Student: The site on the toxin HicA from Nostocales puts exposed aromatic rings beside acidic side chains, so a binder has to cover a greasy patch while satisfying the charges next to it. How does a nanobody manage both?

The target sequence: MSQPDPILAKILAGTSDTAIPFAQLWQLLNRLGFDEQIRGGNYIFTKKDIPEILNLQHKKGKAKAYQVKLVRAAILKYQIGIKNESSL

The starting nanobody: QVQLVESGGGLVQAGDSLRLSCAASGRTSSIPYMAWFRQAPGKEREFVAAINWIRGRPYYADSVRGRFTISKDNAKNTVNLRMNSLKSEDTAIYYCAAIQTFDGPPFDSPSDYNYWGQGTQVTVSS

The predicted pose of the binder on its target:
Amino acid sequence: MSQPDPILAKILAGTSDTAIPFAQLWQLLNRLGFDEQIRGGNYIFTKKDIPEILNLQHKKGKAKAYQVKLVRAAILKYQIGIKNESSL
Amino acid sequence: QVQLVESGGGLVQAGDSLRLSCAASGRTSSIPYMAWFRQAPGKEREFVAAINWIRGRPYYADSVRGRFTISKDNAKNTVNLRMNSLKSEDTAIYYCAAIQTFDGPPFDSPSDYNYWGQGTQVTVSS
Repeated sequence: MSQPDPILAKILAGTSDTAIPFAQLWQLLNRLGFDEQIRGGNYIFTKKDIPEILNLQHKKGKAKAYQVKLVRAAILKYQIGIKNESSL
Repeated sequence: QVQLVESGGGLVQAGDSLRLSCAASGRTSSIPYMAWFRQAPGKEREFVAAINWIRGRPYYADSVRGRFTISKDNAKNTVNLRMNSLKSEDTAIYYCAAIQTFDGPPFDSPSDYNYWGQGTQVTVSS
């Protein structure tokens, strides 16, 4: 990916957590290589070597803010889709 | 807008295999799922298989699991349905479908899909 993902950048900024469309969060997680499973209206996202399981309730419209926070936390903790040229 | 065109239908014998193709054109980069549905005479349109357009994860109706394989070809913007071990009860018009507006639904209902192909007939003689 030669350009920053605009959805990823918005989530990392942390200023719009109540305004993220569910479809954008779903799209981001798929582009970042998470594997999806659908159970009872919930989207379960997992990724190899990441012990956290991201359980996103499907809702019309916007993702819930806590779901956005959980996604951001996992992305930052494991540096998913983030190039860090000055450290590890 | 998305346009969907099915091909590959025909008349086959029970136990045979058949491959359906669905060519997608137009604004396809935002589609979350594509699917195959089928409709036998006098019955409602029923779910057959779906595929996550980004990651390629397939989903199947129980009646076809293990016999049918859905796949995608990103280079050709196509979704394929390989149907093995065909039975007379598989006789139907097969429809390709795509979701354009995604609200995170169960994707196995016809009402979840915004775009439909014209359909291709599959007839399995016993």

Tutor: The structures are computed, and every outcome reflects a model's assessment of the interface, not a measurement. Numbering runs sequentially along each chain, not by an antibody scheme. The nanobody's three CDR loops meet a target helix bearing F22, W26 and N30, and strands bearing D35, E36, I38 and Y43.

Student: In CDR1, Y33 lies against the target's W26 and E36 and hydrogen-bonds to E36. What does Y33I do?

Tutor: It ranks lower than the starting design, and the model cannot place it with confidence. Isoleucine is hydrophobic but has neither a flat ring for W26 nor a hydroxyl for E36, which probably explains the drop.

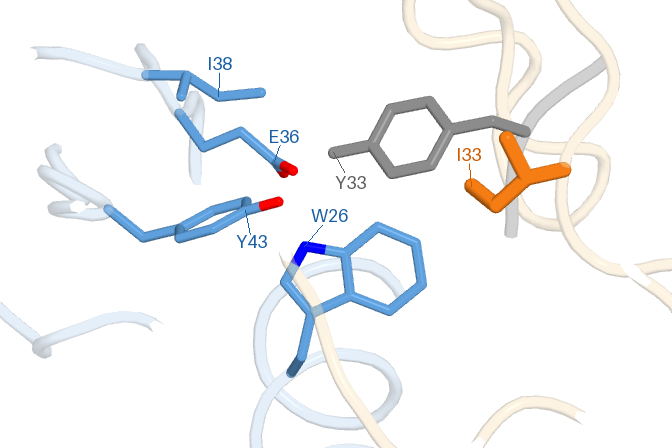
Y33I, with the old side chain in gray, the new one in orange, and target residues W26, E36, I38 and Y43 in blue. Throughout, dashed lines are the polar contacts of just the one model drawn; a bond that most other predictions lack is treated as absent in the text.

Student: I99 in CDR3 has no consistent contact with the target. What about I99F?

Tutor: This candidate ranks higher and becomes the current lead. F99 makes no lasting contact either, but the binder's N52 now rests on target W26, and its F102 gains packing and a backbone hydrogen bond with target H58. Binder P105 loses its backbone bond to target Y43. The larger ring may act indirectly, by adjusting how CDR3 sits.

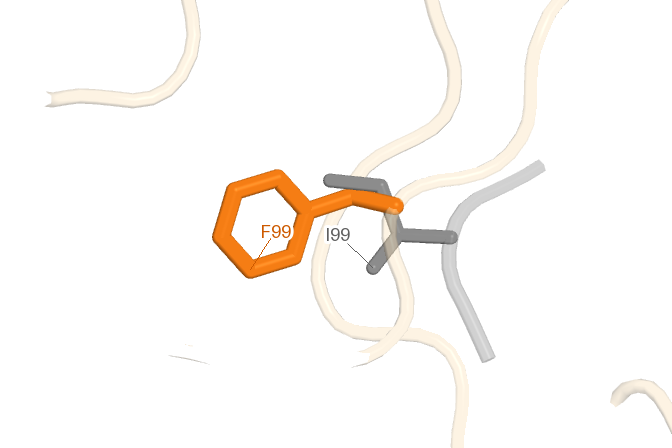
I99F, with no target residue near enough to draw.

Student: R55 in CDR2 touches target N30 and G33, hydrogen-bonds to the backbone of G33 and F34, and forms a salt bridge with D35. How does R55M fare?

Tutor: It ranks below the current lead, with no reliable placement. Methionine is long and flexible, but it has no charge and donates no hydrogen bonds, so the missing polar tip is the likely cause.

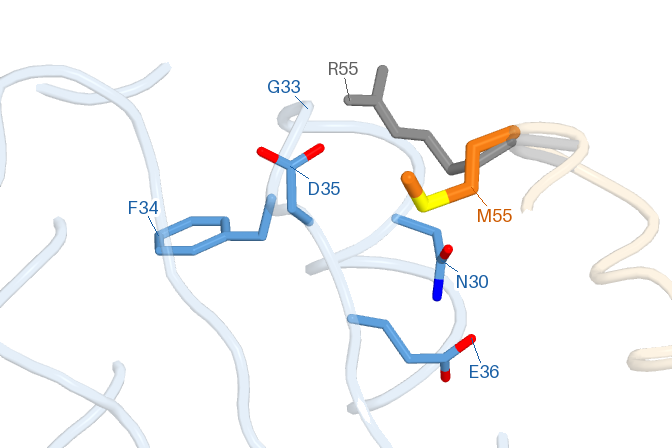
R55M beside target N30, G33, F34, D35 and E36.

Student: And R55Y, replacing the same arginine?

Tutor: That ranks far lower, and its position on the target is again uncertain. Tyrosine also gives up the salt bridge, and its rigid ring may fit poorly where the target's helix ends.

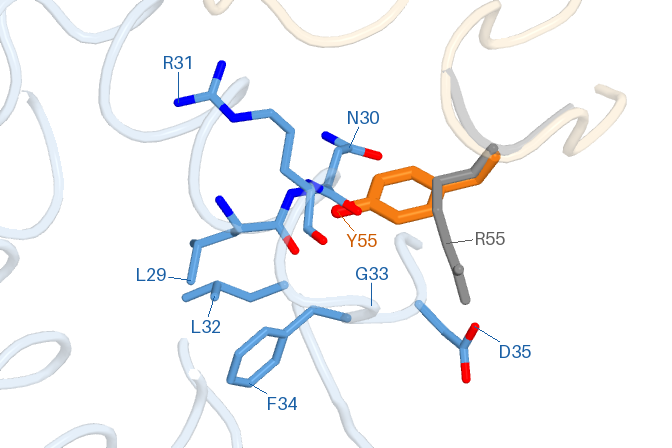
R55Y laid onto the earlier design's pose, near target N30, G33, F34 and D35.

Student: F102 in CDR3 nestles among target F22, A23, W26, Y43 and H58, while its backbone hydrogen-bonds to H58 and G61. What happens with F102P?

Tutor: The candidate falls far down the ranking, and no trustworthy pose emerges. Proline removes the ring that fills this aromatic cluster. It also restricts the backbone and lacks an amide hydrogen, so both packing and hydrogen bonding may suffer.

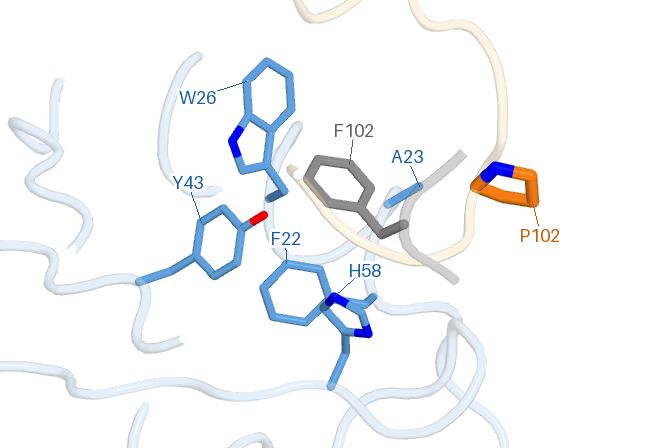
F102P laid onto the earlier design's pose, among target F22, A23, W26, Y43 and H58.

Student: What does F102V do in that cluster?

Tutor: It too ranks far lower, without a dependable pose. Valine keeps an ordinary backbone amide, which suggests that losing the large ring is damaging enough by itself.

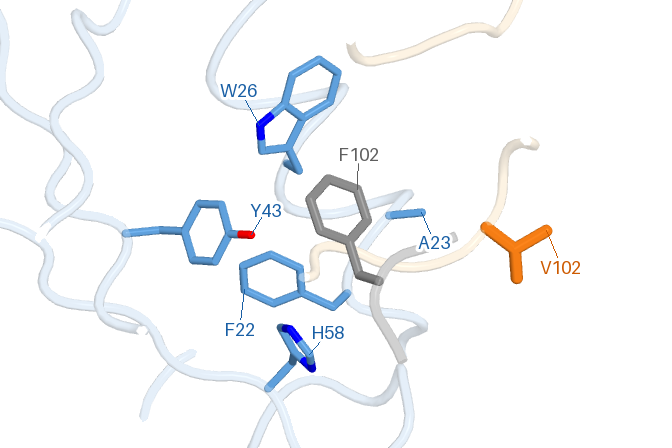
F102V superimposed on the earlier design's pose, with target F22, A23, W26, Y43 and H58.

Student: F107, also in CDR3, leans on target I38. How does F107V compare?

Tutor: It ranks about level with the current lead and is not carried forward. Valine still reaches I38, so a smaller hydrophobic group seems sufficient here. The cost of a substitution depends on what surrounds it.

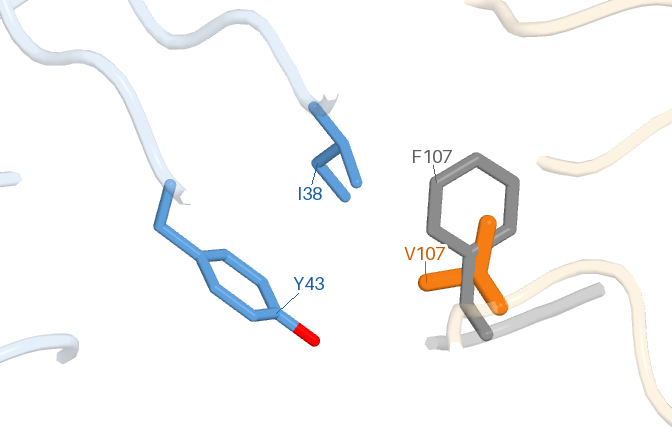
F107V beside target I38 and Y43.

Student: Y59 in CDR2 hydrogen-bonds to target E36 and lies against I38. What follows from Y59S?

Tutor: A much lower rank, and the model is unsure where the nanobody sits. Serine keeps a hydroxyl but is probably too short to bring it to E36 or to cover I38.

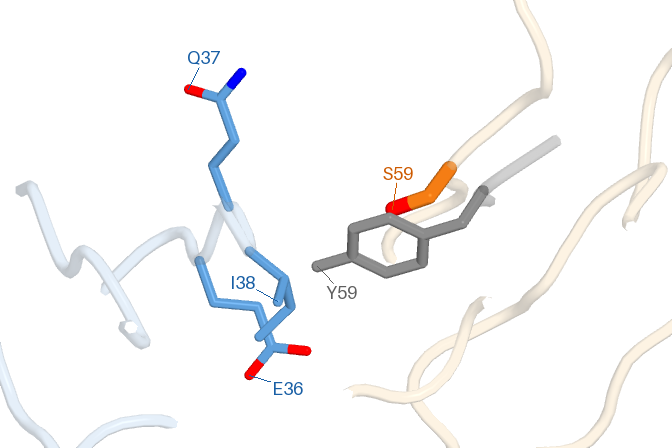
Y59S with target E36, Q37 and I38.

Student: P32 in CDR1 rests on target W26. What is the effect of P32A?

Tutor: The candidate ranks higher, so the current lead now carries I99F and P32A. Alanine still rests on W26, and the contacts do not explain the gain. Perhaps releasing proline's constraint lets the loop settle more comfortably.

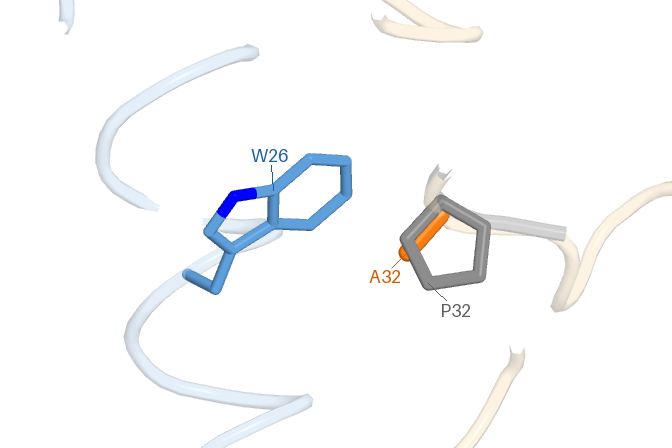
P32A next to target W26.

Student: In this lead, the binder's Y33 hydrogen-bonds to target W26 and E36 and packs against both, as well as I38. How does Y33L do?

Tutor: It ranks far lower and cannot be positioned reliably. Leucine and isoleucine differ in shape, yet each loses ground, so this position appears to need more than hydrophobic bulk. Neither mutation separates the value of the ring from that of the hydroxyl.

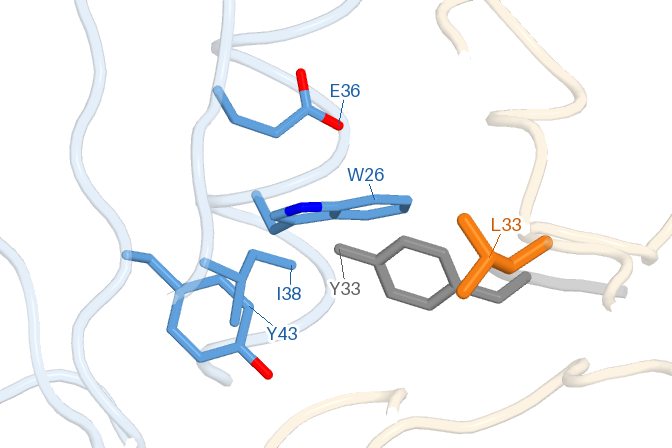
Y33L among target W26, E36, I38 and Y43.

Student: G104 in CDR3 only grazes target H58 in the current lead. What about G104A?

Tutor: That ranks lower. Alanine makes the same faint contact, so the interface offers no clear reason. Glycine can adopt backbone angles that other residues find costly, and the loop may use that freedom.

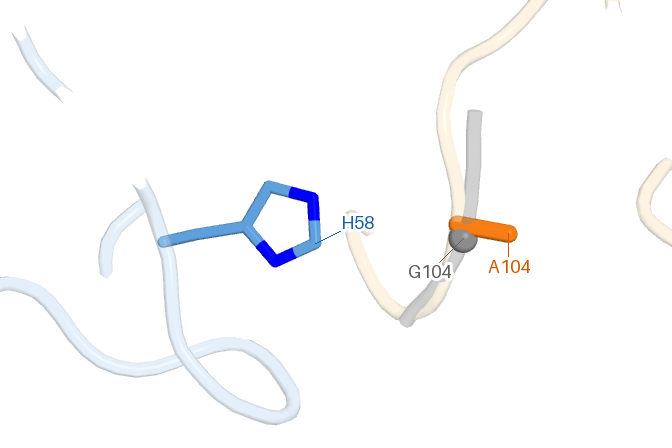
G104A near target H58.

Student: And G104D, at the same glycine?

Tutor: It also ranks below the lead. Aspartate just brushes target H58, while the binder's Y33 loses its packing against target I38. The charge finds no evident partner, and adding a side chain may shift the fit elsewhere.

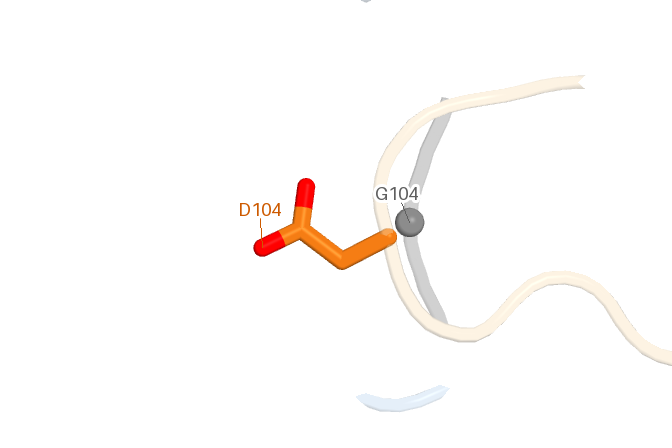
G104D, with no target residue within drawing distance.

Student: Where does G104P land?

Tutor: Far lower. The light touch on target H58 persists and binder P105 gains contact with target Y43, but binder F102 loses its packing against F22, Y43 and H58. Proline probably reshapes the loop and draws that ring out of place. All three replacements fit a need for glycine's flexibility.

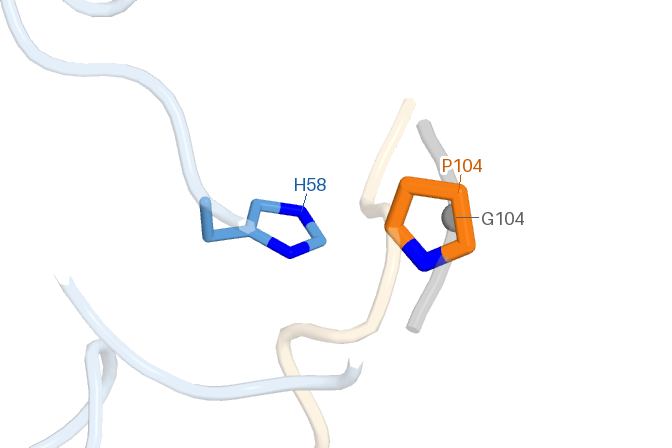
G104P alongside target H58.

Student: S29 in CDR1 has no regular partner on the target. What does S29T change?

Tutor: The rank is essentially unchanged, and the lead keeps its serine. Threonine skims target Q27, apparently too lightly to matter.

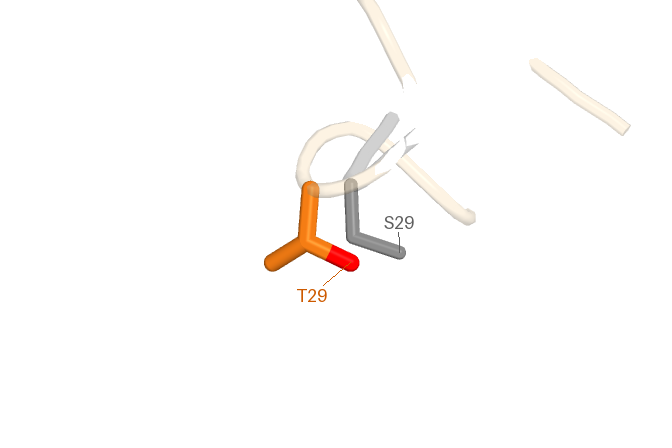
S29T, with no target residue close enough to show.

Student: I54 in CDR2 lies along the target helix, against W26, Q27 and N30. How does I54H turn out?

Tutor: It ranks much lower, with no convincing arrangement of the complex. Histidine is flat and more polar, and probably cannot reproduce the way isoleucine's branched hydrocarbon fits beside W26.

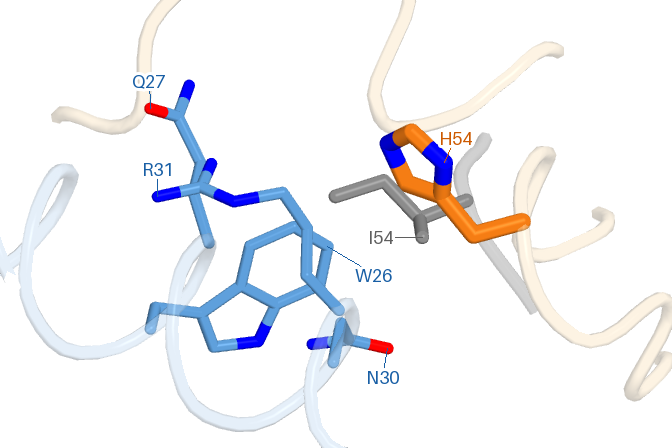
I54H with target W26, Q27, N30 and R31.

Student: D108 in CDR3 makes no sustained contact with the target. What comes of D108P?

Tutor: It ranks higher and joins I99F and P32A in the current lead. Proline makes no sustained contact either, and the only change is that binder Y59 stops packing against target E36, which does not account for the gain. Proline might steady the loop, or removing a negative charge might help in approaching an acidic site.

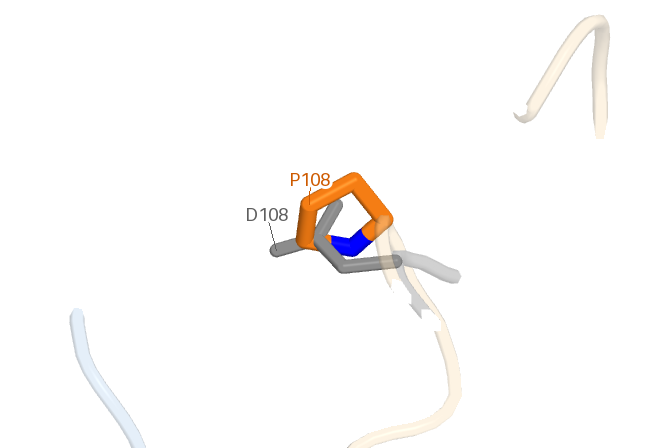
D108P, with no target residue in drawing range.

Student: The binder's R55 still touches target N30 and G33, bonds to the G33 and F34 backbone and pairs with D35. What does R55Q do?

Tutor: The candidate ranks lower. Glutamine sits against N30 and hydrogen-bonds to the backbone of N30 and F34, but the salt bridge is gone. Together with methionine and tyrosine, this suggests that the positive charge contributes something that length and neutral hydrogen bonds do not replace.

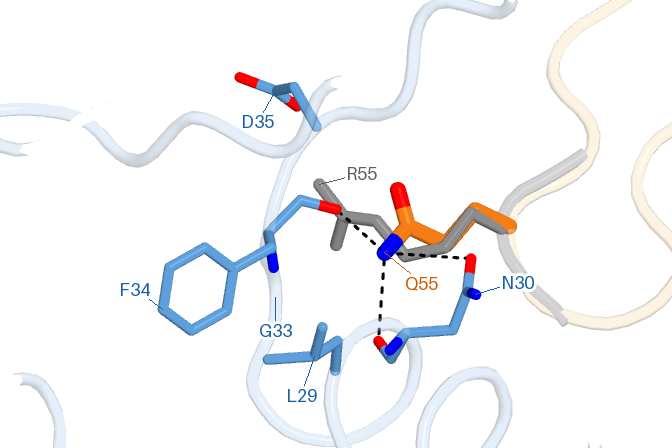
R55Q near target L29, N30, G33, F34 and D35.

Student: The binder's Y59 retains its hydrogen bond to target E36 and its contact with I38. And Y59H?

Tutor: It ranks below the lead. Histidine hardly reaches E36 and no longer covers I38. Elsewhere, binder S30 gains a backbone hydrogen bond to target Q27 and binder I54 meets target R31, without making up the difference. As with serine, short reach is the likely problem.

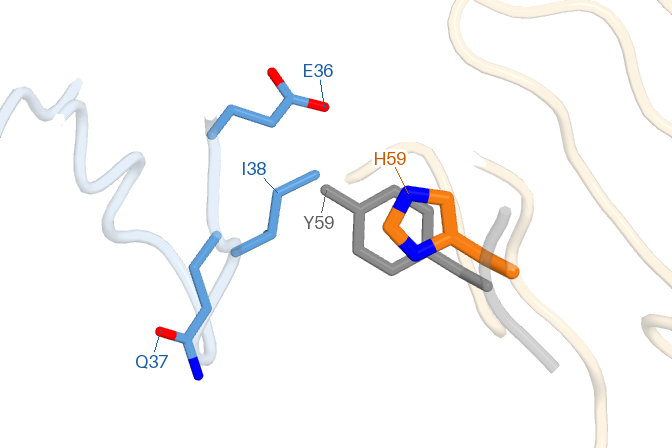
Y59H beside target E36, Q37 and I38.

Student: Which design ranks highest overall?

Tutor: The one carrying P32A, I99F and D108P. It ranks far higher than the start and its predicted interface is confident, though whether it really binds is unknown.

Its sequence: QVQLVESGGGLVQAGDSLRLSCAASGRTSSIAYMAWFRQAPGKEREFVAAINWIRGRPYYADSVRGRFTISKDNAKNTVNLRMNSLKSEDTAIYYCAAFQTFDGPPFPSPSDYNYWGQGTQVTVSS

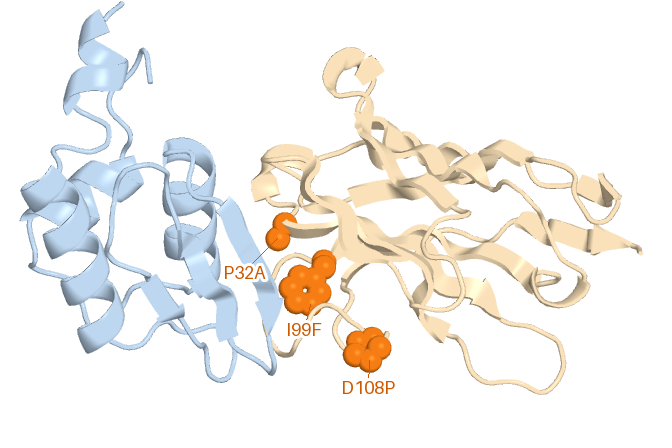
The whole final complex, with the target in pale blue, the binder in pale orange and the side chains changed by P32A, I99F and D108P as orange spheres.

Student: So what does this target want from a binder?

Tutor: The predictions favor a large aromatic ring at binder position 102, set among target F22, W26, Y43 and H58, and a branched hydrophobic side chain at 54 against the helix. They favor tyrosines at 33 and 59, which combine packing with hydrogen bonds to target E36, and arginine at 55, which serves both target D35 and the nearby backbone. The binder's N52 and R57 also hydrogen-bond to E36, though no mutation tests them.

The predicted gains come from around that core: alanine at 32, phenylalanine at 99 and proline at 108, the latter two without steady target contact. Position 107 tolerates valine, and 29 tolerates threonine. The changes to avoid, by these predictions, are shrinking F102, trading either tyrosine for something shorter or purely aliphatic, neutralizing R55, putting a polar ring at 54 and replacing G104, especially with proline.